# Designing a minibinder for immunity protein 7 of a polymorphic toxin system

The target is immunity protein 7 of a polymorphic toxin system, or possibly one domain of it.

Target sequence: MYQYHGWAVVIEGTGDEAGNGGKVNIYEKVKKYIEDLQPNVDVLDMKAINGQYHLWMTGLWNREPSSKFSPAEIMNNIGIIAPGSYGMLYVFNNEHPKHSNEFKVYVLARGNVEEKNDPFLSPLIPVVADDSDI

Starting binder: HPRLAELRQDRLRALYRELYALGRALSALGEDDVAARAAVEARIEEVEEMISRVVRGEDDEYLIRANQ

The two are predicted to dock like this:
């Protein structure tokens, strides 16, 4: 079982460059990127909500996907396309050789994704579930 | 290949950096710079196609060989 839940606020770069992309619309590049991936993933979408672009991803697969459909790689690519973006991604993989009873957390900030241990819902047993439940 | 995701990300980072620099160059050109504007627009289209190939995994073998 491979389960993931993620969100991002999509923001163009924070540098001093006016427009950052000039005539190139950075939000249209994020939209194109996720549209190219949508046929191969469960939920990956972006909407403008009160003038701010919000992205979310979630899915449930039998096994970890190939790298180009990896939620962690997708989150990293969002940071490359739109370097001002920030967000979080929770991943649970019960087949993970070392982390089968915990979430892995990926934090997007300042164009970079950083892997962290989950201090909130891990270890999944007993924080979220009992042994009898799985 | 164990570093393939990292190689794609490095390539995409370089391509998007170029794309945005081209977008800024286009914004800086005047309306009567017809030939210069056309050249920048043509390069933008080339870079966008390169990005699409990387995203689709079509450059994976090239990326691996270039970094052996």
């Amino acid at each position: 079982m491979y389960q993931y839940h993620g969100w991002a606020v999509v923001i163009e770069g924070t540098g001093d460059e006016a427009g950052n992309g000039g005539k190139v619309n950075i939000y249209e590049k994020v939209k194109k990127y996720i549209e190219d991936l949508q046929p191969n993933v469960d939920v990956l979408d972006m909407k403008a909500i009160n003038g701010q672009y919000h992205l979310w991803m979630t899915g449930l697969w039998n096994r970890e996907p190939s790298s180009k459909f990896s939620p962690a790689e997708i989150m990293n690519n969002i940071g490359i396309i739109a370097p001002g973006s920030y967000g979080m991604l929770y991943v649970f993989n019960n087949e993970h050789p070392k982390h089968s009873n915990e979430f892995k957390v990926y934090v997007l900030a300042r164009g970079n994704v950083e892997e962290k241990n989950d201090p909130f819902l891990s270890p999944l047993i007993p924080v979220v579930a009992d042994d009898s439940d799985i | 290949h164990p570093r393939l995701a990292e190689l794609r990300q490095d390539r995409l980072r370089a391509l998007y950096r170029e794309l945005y620099a081209l977008g800024r160059a286009l914004s800086a050109l005047g309306e009567d710079d017809v030939a210069a504007r056309a050249a920048v627009e043509a390069r933008i289209e080339e870079v966008e196609e390169m990005i699409s190939r990387v995203v689709r995994g079509e450059d994976d073998e090239y990326l691996i060989r270039a970094n052996q």

Every structure and binding outcome here is computed, not measured.

## R13->E, E48->R, V55->I

Q: What happens if two binder charges are reversed, R13->E and E48->R, alongside V55->I?

A: Binding is predicted to weaken greatly. In the starting binder, R13 rests on target I80, E48 forms a salt bridge with target K29, and V55 meets target Y33. The variant has no reliable pose. Repulsion between the new arginine and target K29 is one plausible cause. The start remains the working design.

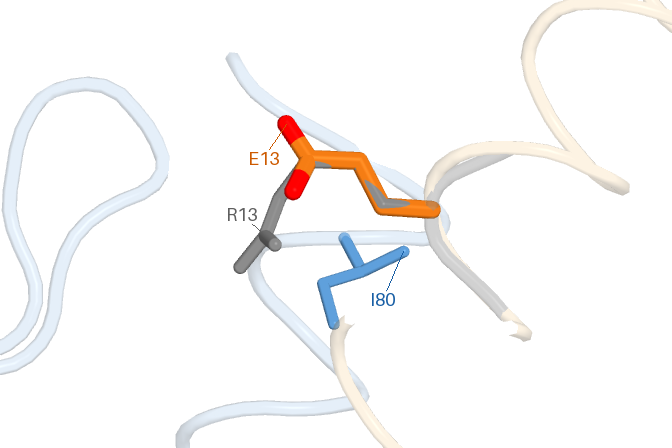
R13->E near target I80, overlaid on the earlier pose, with the old side chain gray, the new orange and target residues blue. Only one of the repeated predictions is pictured each time, with dashes for its possible hydrogen bonds; the discussion ignores those that don't recur across predictions.

## Q9->E, L19->H, Y20->W

Q: How do Q9->E, L19->H and Y20->W fare?

A: They sharply weaken predicted binding, leaving the binder's placement uncertain. Binder Q9 normally hydrogen bonds to target N76, while L19 lies against target V24 and K29. Binder Y20 nestles among target G21, V24 and I26 and hydrogen bonds to the I81 backbone. Tryptophan, bulkier and without a hydroxyl, may not reproduce that fit.

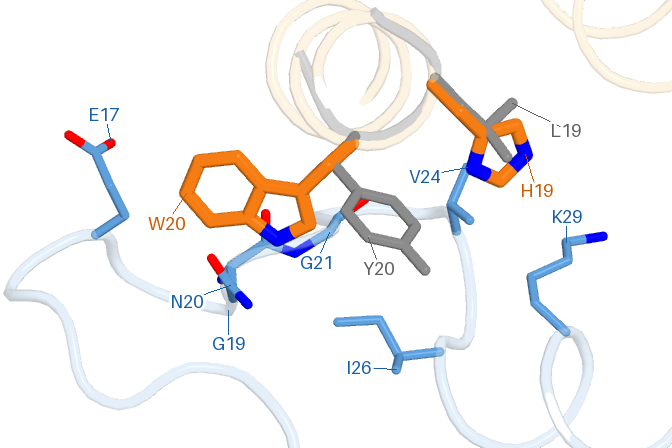
Y20->W and L19->H on the earlier pose, near target G21, V24, I26 and K29.

## G23->A, E48->Q

Q: What comes of G23->A with E48->Q?

A: Modelled binding weakens greatly, and no dependable complex emerges. Binder G23 shares a backbone hydrogen bond with target K23, an approach that may leave little room for a methyl group. Glutamine also removes the charge paired with target K29, so either substitution could be responsible.

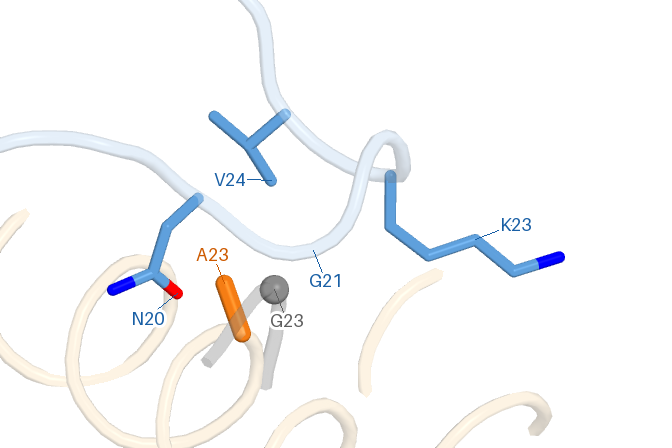
G23->A beside target N20, G21, K23 and V24.

## L12->V, Y16->M, R24->G

Q: Suppose three side chains shrink, through L12->V, Y16->M and R24->G?

A: The prediction is much weaker binding, without a trustworthy pose. Binder L12 only grazes the target, but Y16 covers target I80 and I81, and R24 hydrogen bonds to the target's N20 backbone. Glycine removes that side chain and may also loosen the helix.

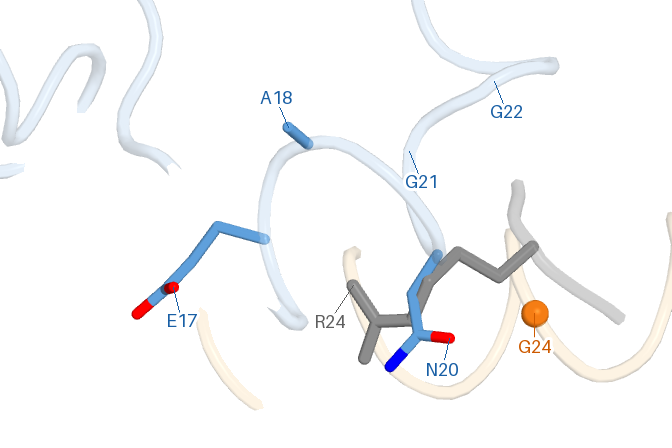
R24->G beside target E17, N20, G21 and G22.

## A5->S, E48->D

Q: What do A5->S and E48->D do together?

A: They are predicted to strengthen binding, and both enter the working design. Where alanine merely brushes target E73, the hydroxyl of binder S5 hydrogen bonds to it. The shorter D48 keeps the salt bridge to target K29, though binder R24 stops resting on target N20. The added hydrogen bond is an appealing explanation, but neither substitution is tested alone.

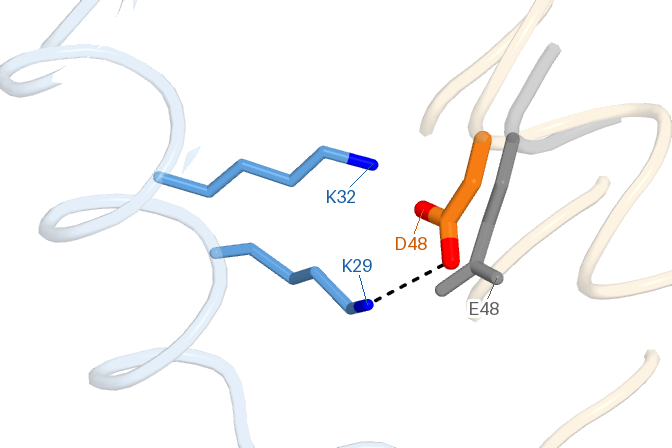
E48->D with target K29 and K32.

## R8->Q, Y20->L

Q: Where do R8->Q and Y20->L lead?

A: Predicted binding weakens severely, and the binder cannot be placed with confidence. Binder R8 hydrogen bonds to target S67, leans on K68 and pairs with E73, a salt bridge that neutral glutamine cannot make. Leucine keeps binder position 20 hydrophobic but has no hydroxyl to offer the target's I81 backbone.

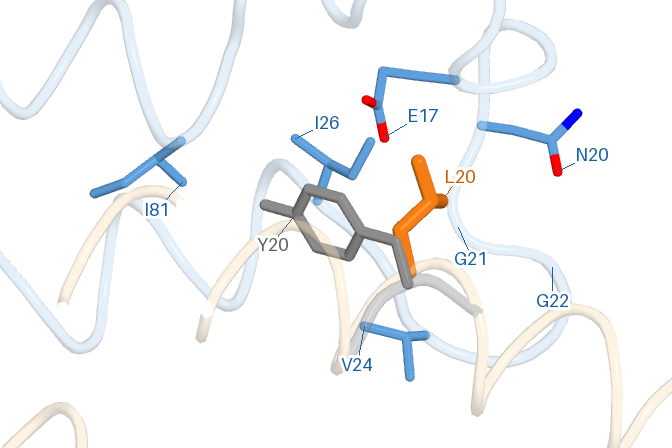
Y20->L on the earlier pose, among target G21, V24, I26 and I81.

## R13->E, R24->E, R56->G

Q: What if three arginines go, through R13->E, R24->E and R56->G?

A: This is predicted to weaken binding greatly. Binder E13 hardly reaches target I80. Yet E24 gains hydrogen bonds to the target backbone at G21 and G22, and G56 retains the backbone bond to target K68. The contacts explain little of so large a drop, although added negative charge near target E17 may contribute.

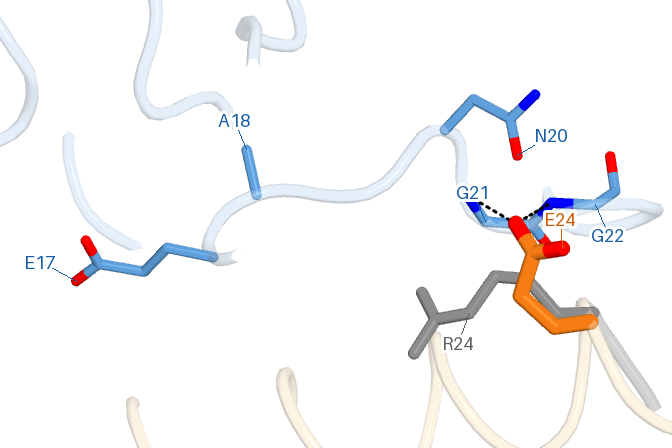
R24->E near target E17, N20, G21 and G22.

## Y20->D, S27->E

Q: How does the target receive two new acids, Y20->D and S27->E?

A: Binding is expected to weaken. Binder D20 trades tyrosine's packing and hydrogen bond for a salt bridge to target K29, and E27 loses serine's bond to the target's K23 backbone. Binder L19 also leaves target V24, while G23 and L26 release target K23. One new charge pair apparently cannot replace this hold on the loop.

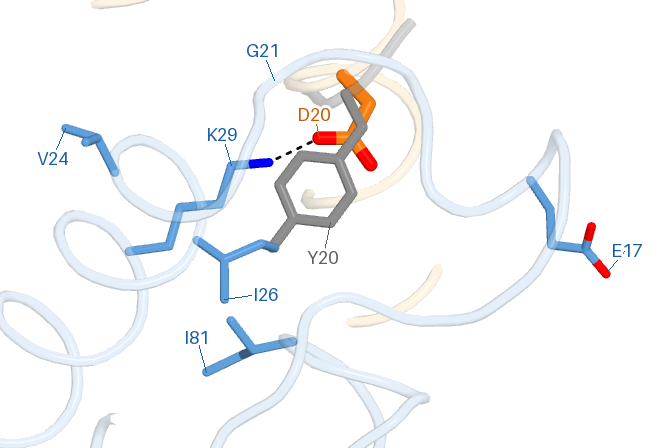
Y20->D with target V24, I26, K29 and I81.

## L4->I, L19->V, S27->E

Q: And if S27->E comes with L4->I and L19->V?

A: This combination strengthens predicted binding, and all three are carried forward. Binder E27 now lies against target G22 and K23, I4 skims target S67, and V19 keeps target K29 while losing V24. Binder Y16 gains packing against target K29, as does R24 against target N20. Since E27 is tolerated here, Y20->D is the likelier cause of the previous setback.

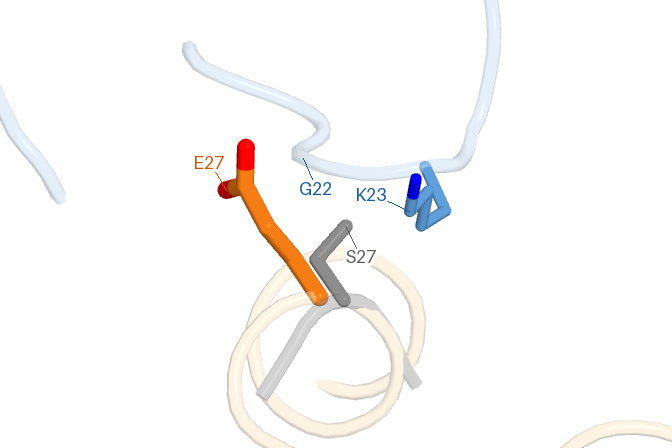
S27->E beside target G22 and K23.

## Q9->N, R13->S, R17->Y

Q: What follows from Q9->N, R13->S and R17->Y?

A: Computed binding weakens greatly, with no credible pose. Binder Q9 and R13 both touch target I80 in the working design, and shorter side chains may fail to reach it. Tyrosine also cannot keep binder R17's salt bridge with target E17.

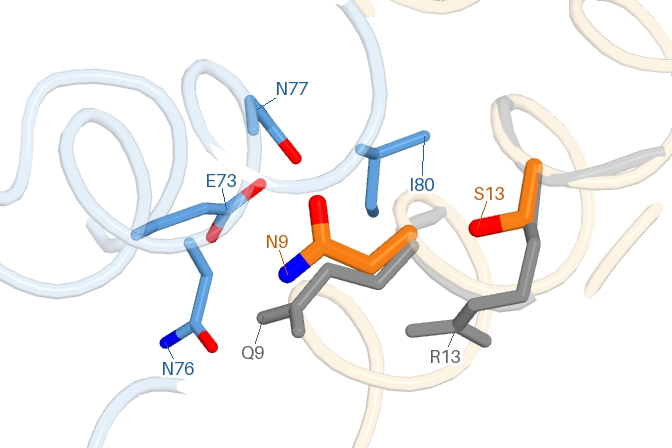
Q9->N and R13->S on the earlier pose, near target E73, N76, N77 and I80.

## A25->E, E49->R

Q: What is the effect of A25->E and E49->R?

A: Predicted binding is essentially unchanged, so the working design stays. Neither position holds a lasting target contact before or after, which probably explains the tolerance. Elsewhere, binder I44 gains contact with target V24, and binder R17 loses its salt bridge to target E17.

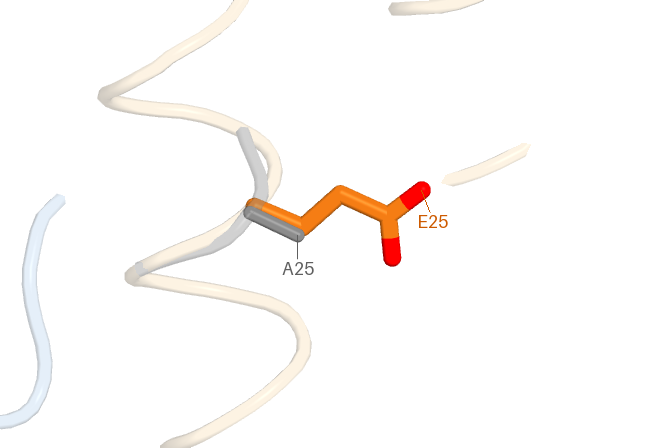
A25->E, with no target residue near enough to draw.

## L12->R, R13->K, R17->F

Q: How about L12->R, R13->K and R17->F?

A: Together they weaken modelled binding drastically, leaving the pose unresolved. Binder position 12 brings a long, charged side chain near target N77 and I80. Lysine may not copy R13's fit against target I80, and phenylalanine cannot form a salt bridge with target E17. Their separate effects are unknown.

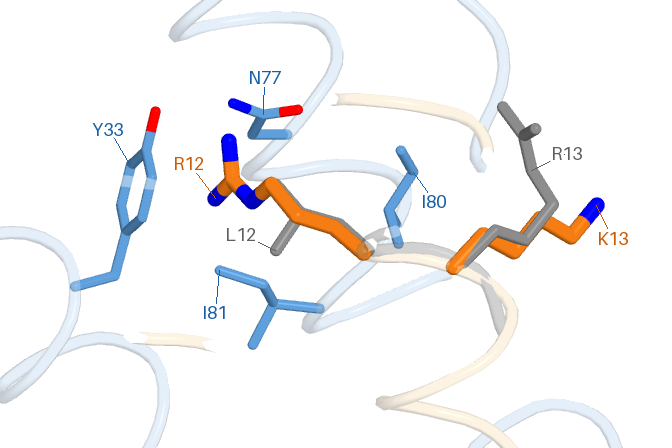
L12->R and R13->K on the earlier pose, near target Y33, N77, I80 and I81.

## I4->M, R13->F, V19->Y

Q: What do I4->M, R13->F and V19->Y bring?

A: Binding is predicted to weaken greatly. Locally, little looks amiss: binder M4 still grazes target S67, F13 meets target I80, and Y19 adds packing against target V24 and a hydrogen bond to K29. The cost may lie elsewhere, as binder R17, R24 and S52 lose contacts with target E17, N20 and D36, respectively.

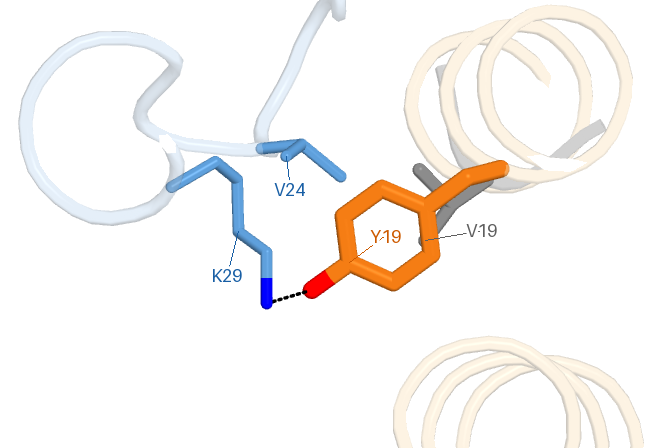
V19->Y beside target V24 and K29.

## Q9->M, V19->L, A25->E

Q: How does a variant with Q9->M, V19->L and A25->E compare?

A: Predicted binding strengthens, making this the working design. Binder M9 keeps glutamine's packing against target N76 and I80 and extends it to E73. The restored L19 regains target V24, while E25 stays off the interface. Better nonpolar coverage plausibly outweighs two lost contacts, binder Y16 with target K29 and binder R17 with target E17.

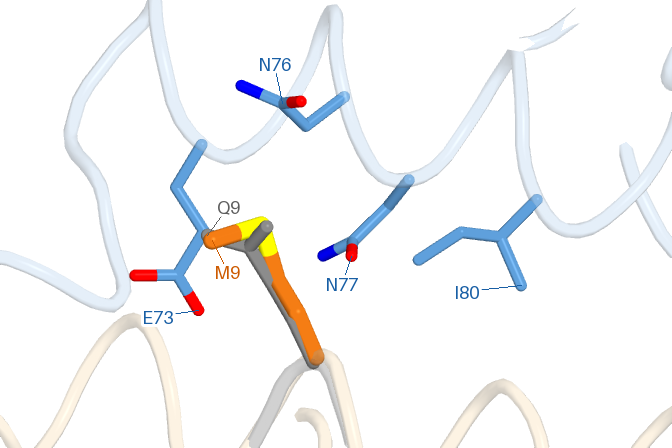
Q9->M with target E73, N76, N77 and I80.

## M9->Q, R24->Q, I44->A

Q: What happens when M9->Q accompanies R24->Q and I44->A?

A: The set is expected to weaken binding. Binder Q9 gives up the packing against target E73. Q24 keeps a hydrogen bond to the target's N20 backbone but loses arginine's packing there and its bond to E17. A44 no longer brushes target V24. These small losses may add up.

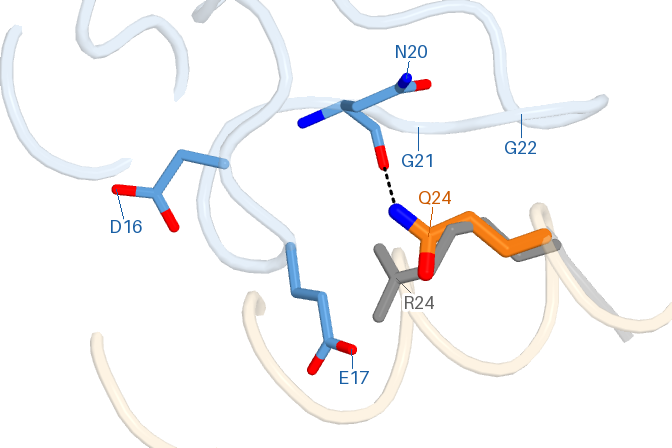
R24->Q near target D16, E17, N20 and G21.

## S5->N, Y20->H, D48->Y

Q: What results from S5->N, Y20->H and D48->Y?

A: Modelled binding weakens steeply, and no convincing pose is found. Histidine may be too short to span binder Y20's contacts with target V24, I26 and I81. Tyrosine at binder position 48 removes the charge facing target K29, and asparagine replaces the serine bonded to target E73.

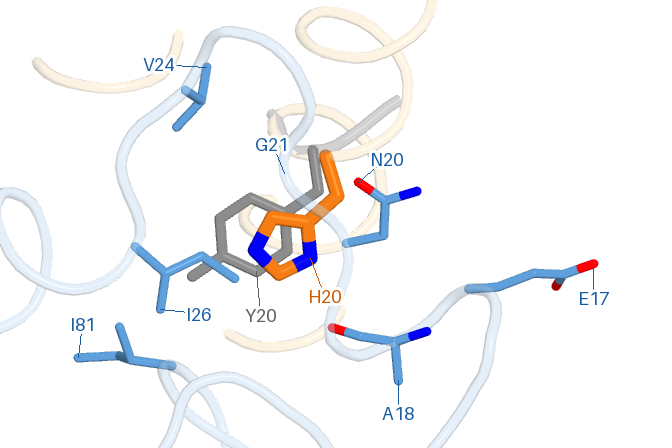
Y20->H on the earlier pose, among target G21, V24, I26 and I81.

## R24->W, L26->A, V55->W

Q: How does the interface respond to R24->W, L26->A and V55->W?

A: Binding is predicted to weaken greatly, and the binder shifts. Both tryptophans find partners, W24 at target G19, G21 and G22, and W55 at target Y33, N77 and I81. Binder A26 still meets target K23. However, binder S5 loses target E73, and R8 loses target S67 and K68, suggesting that the bulky rings displace the helices.

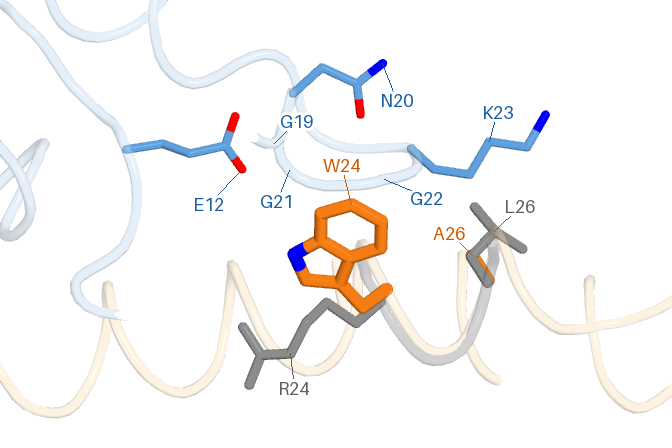
R24->W and L26->A near target G19, G21, G22 and K23, with the old binder laid onto the new pose.

## M9->Q, L19->H, Y20->D

Q: What about the polar trio M9->Q, L19->H and Y20->D?

A: It sharply weakens computed binding. Binder D20 again pairs with target K29, but H19 scarcely touches that lysine and Q9 loses target E73. Binder G23 and R24 lose their hydrogen bonds to the target loop. Both variants carrying D20 thus loosen this region, suggesting that tyrosine helps seat it.

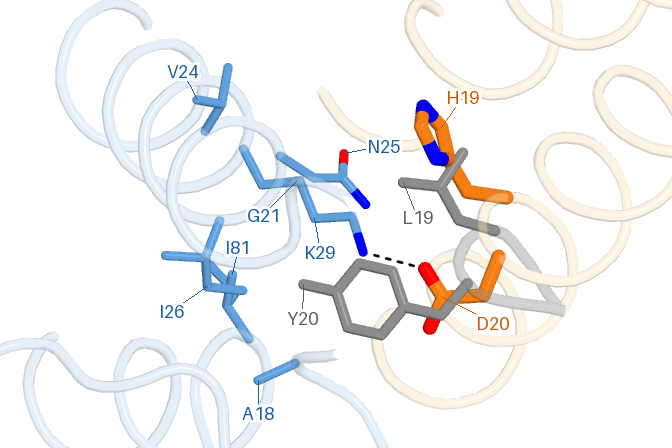
Y20->D and L19->H with target V24, I26, K29 and I81.

## S5->N, Y20->S, L26->Y

Q: Where do S5->N, Y20->S and L26->Y leave the design?

A: Its predicted binding weakens greatly. Binder N5 hydrogen bonds to target E73 and the K68 backbone, and Y26 keeps target K23. But S20 makes no stable contact, and binder R8 loses its salt bridge to target E73. The new contacts apparently cannot offset those losses.

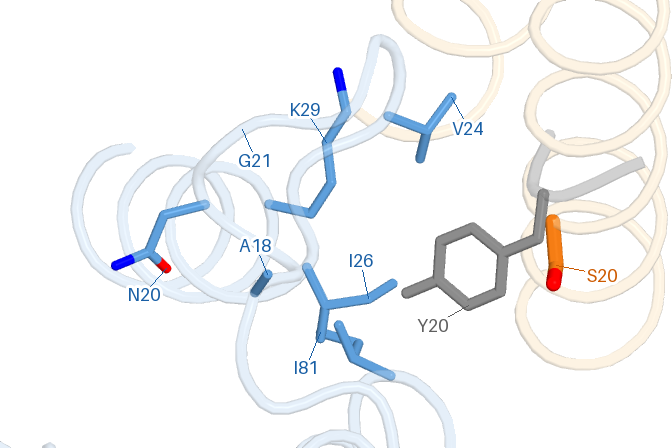
Y20->S among target G21, V24, I26 and I81.

## The resulting design

The best design carries L4->I, A5->S, Q9->M, A25->E, S27->E and E48->D, which together are predicted to strengthen binding greatly over the start.

Final binder: HPRISELRMDRLRALYRELYALGRELEALGEDDVAARAAVEARIEEVDEMISRVVRGEDDEYLIRANQ

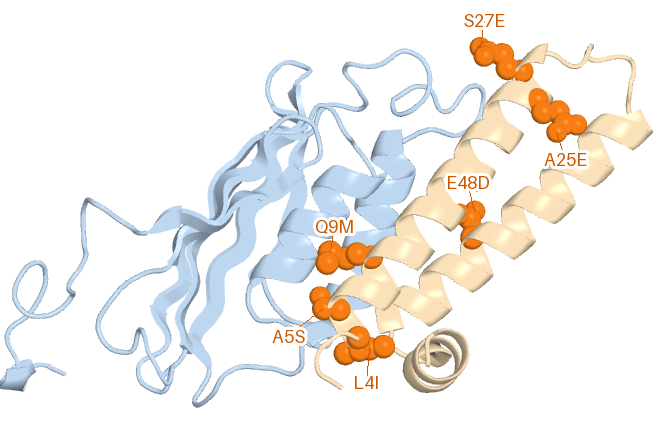
The final complex, with the target pale blue, the binder pale orange and side chains that differ from the start as orange spheres.

## What this target wants from a binder

Because substitutions always come in groups, preferences at single positions are inferences. Most consistently, the predictions favor tyrosine at binder position 20, with a ring for target G21, V24 and I26 and a hydroxyl for the I81 backbone. Around it, they favor leucine or valine at 19, and glycine at 23 and arginine at 24 to hydrogen bond with the target loop.

Along the same binder helix, they favor S5 and R8 facing target E73, and M9, R13 and Y16 covering target I80 and I81. On the second helix, they favor an acid at 48 for target K29 and a compact valine at 55 for target Y33 and L37. Binder positions 25 and 49 appear tolerant.

The predictions argue against replacing binder Y20, R13 or R24, removing the negative charge at 48, or placing bulky aromatics at 19 or 55. A new contact is of doubtful value when established ones disappear around it.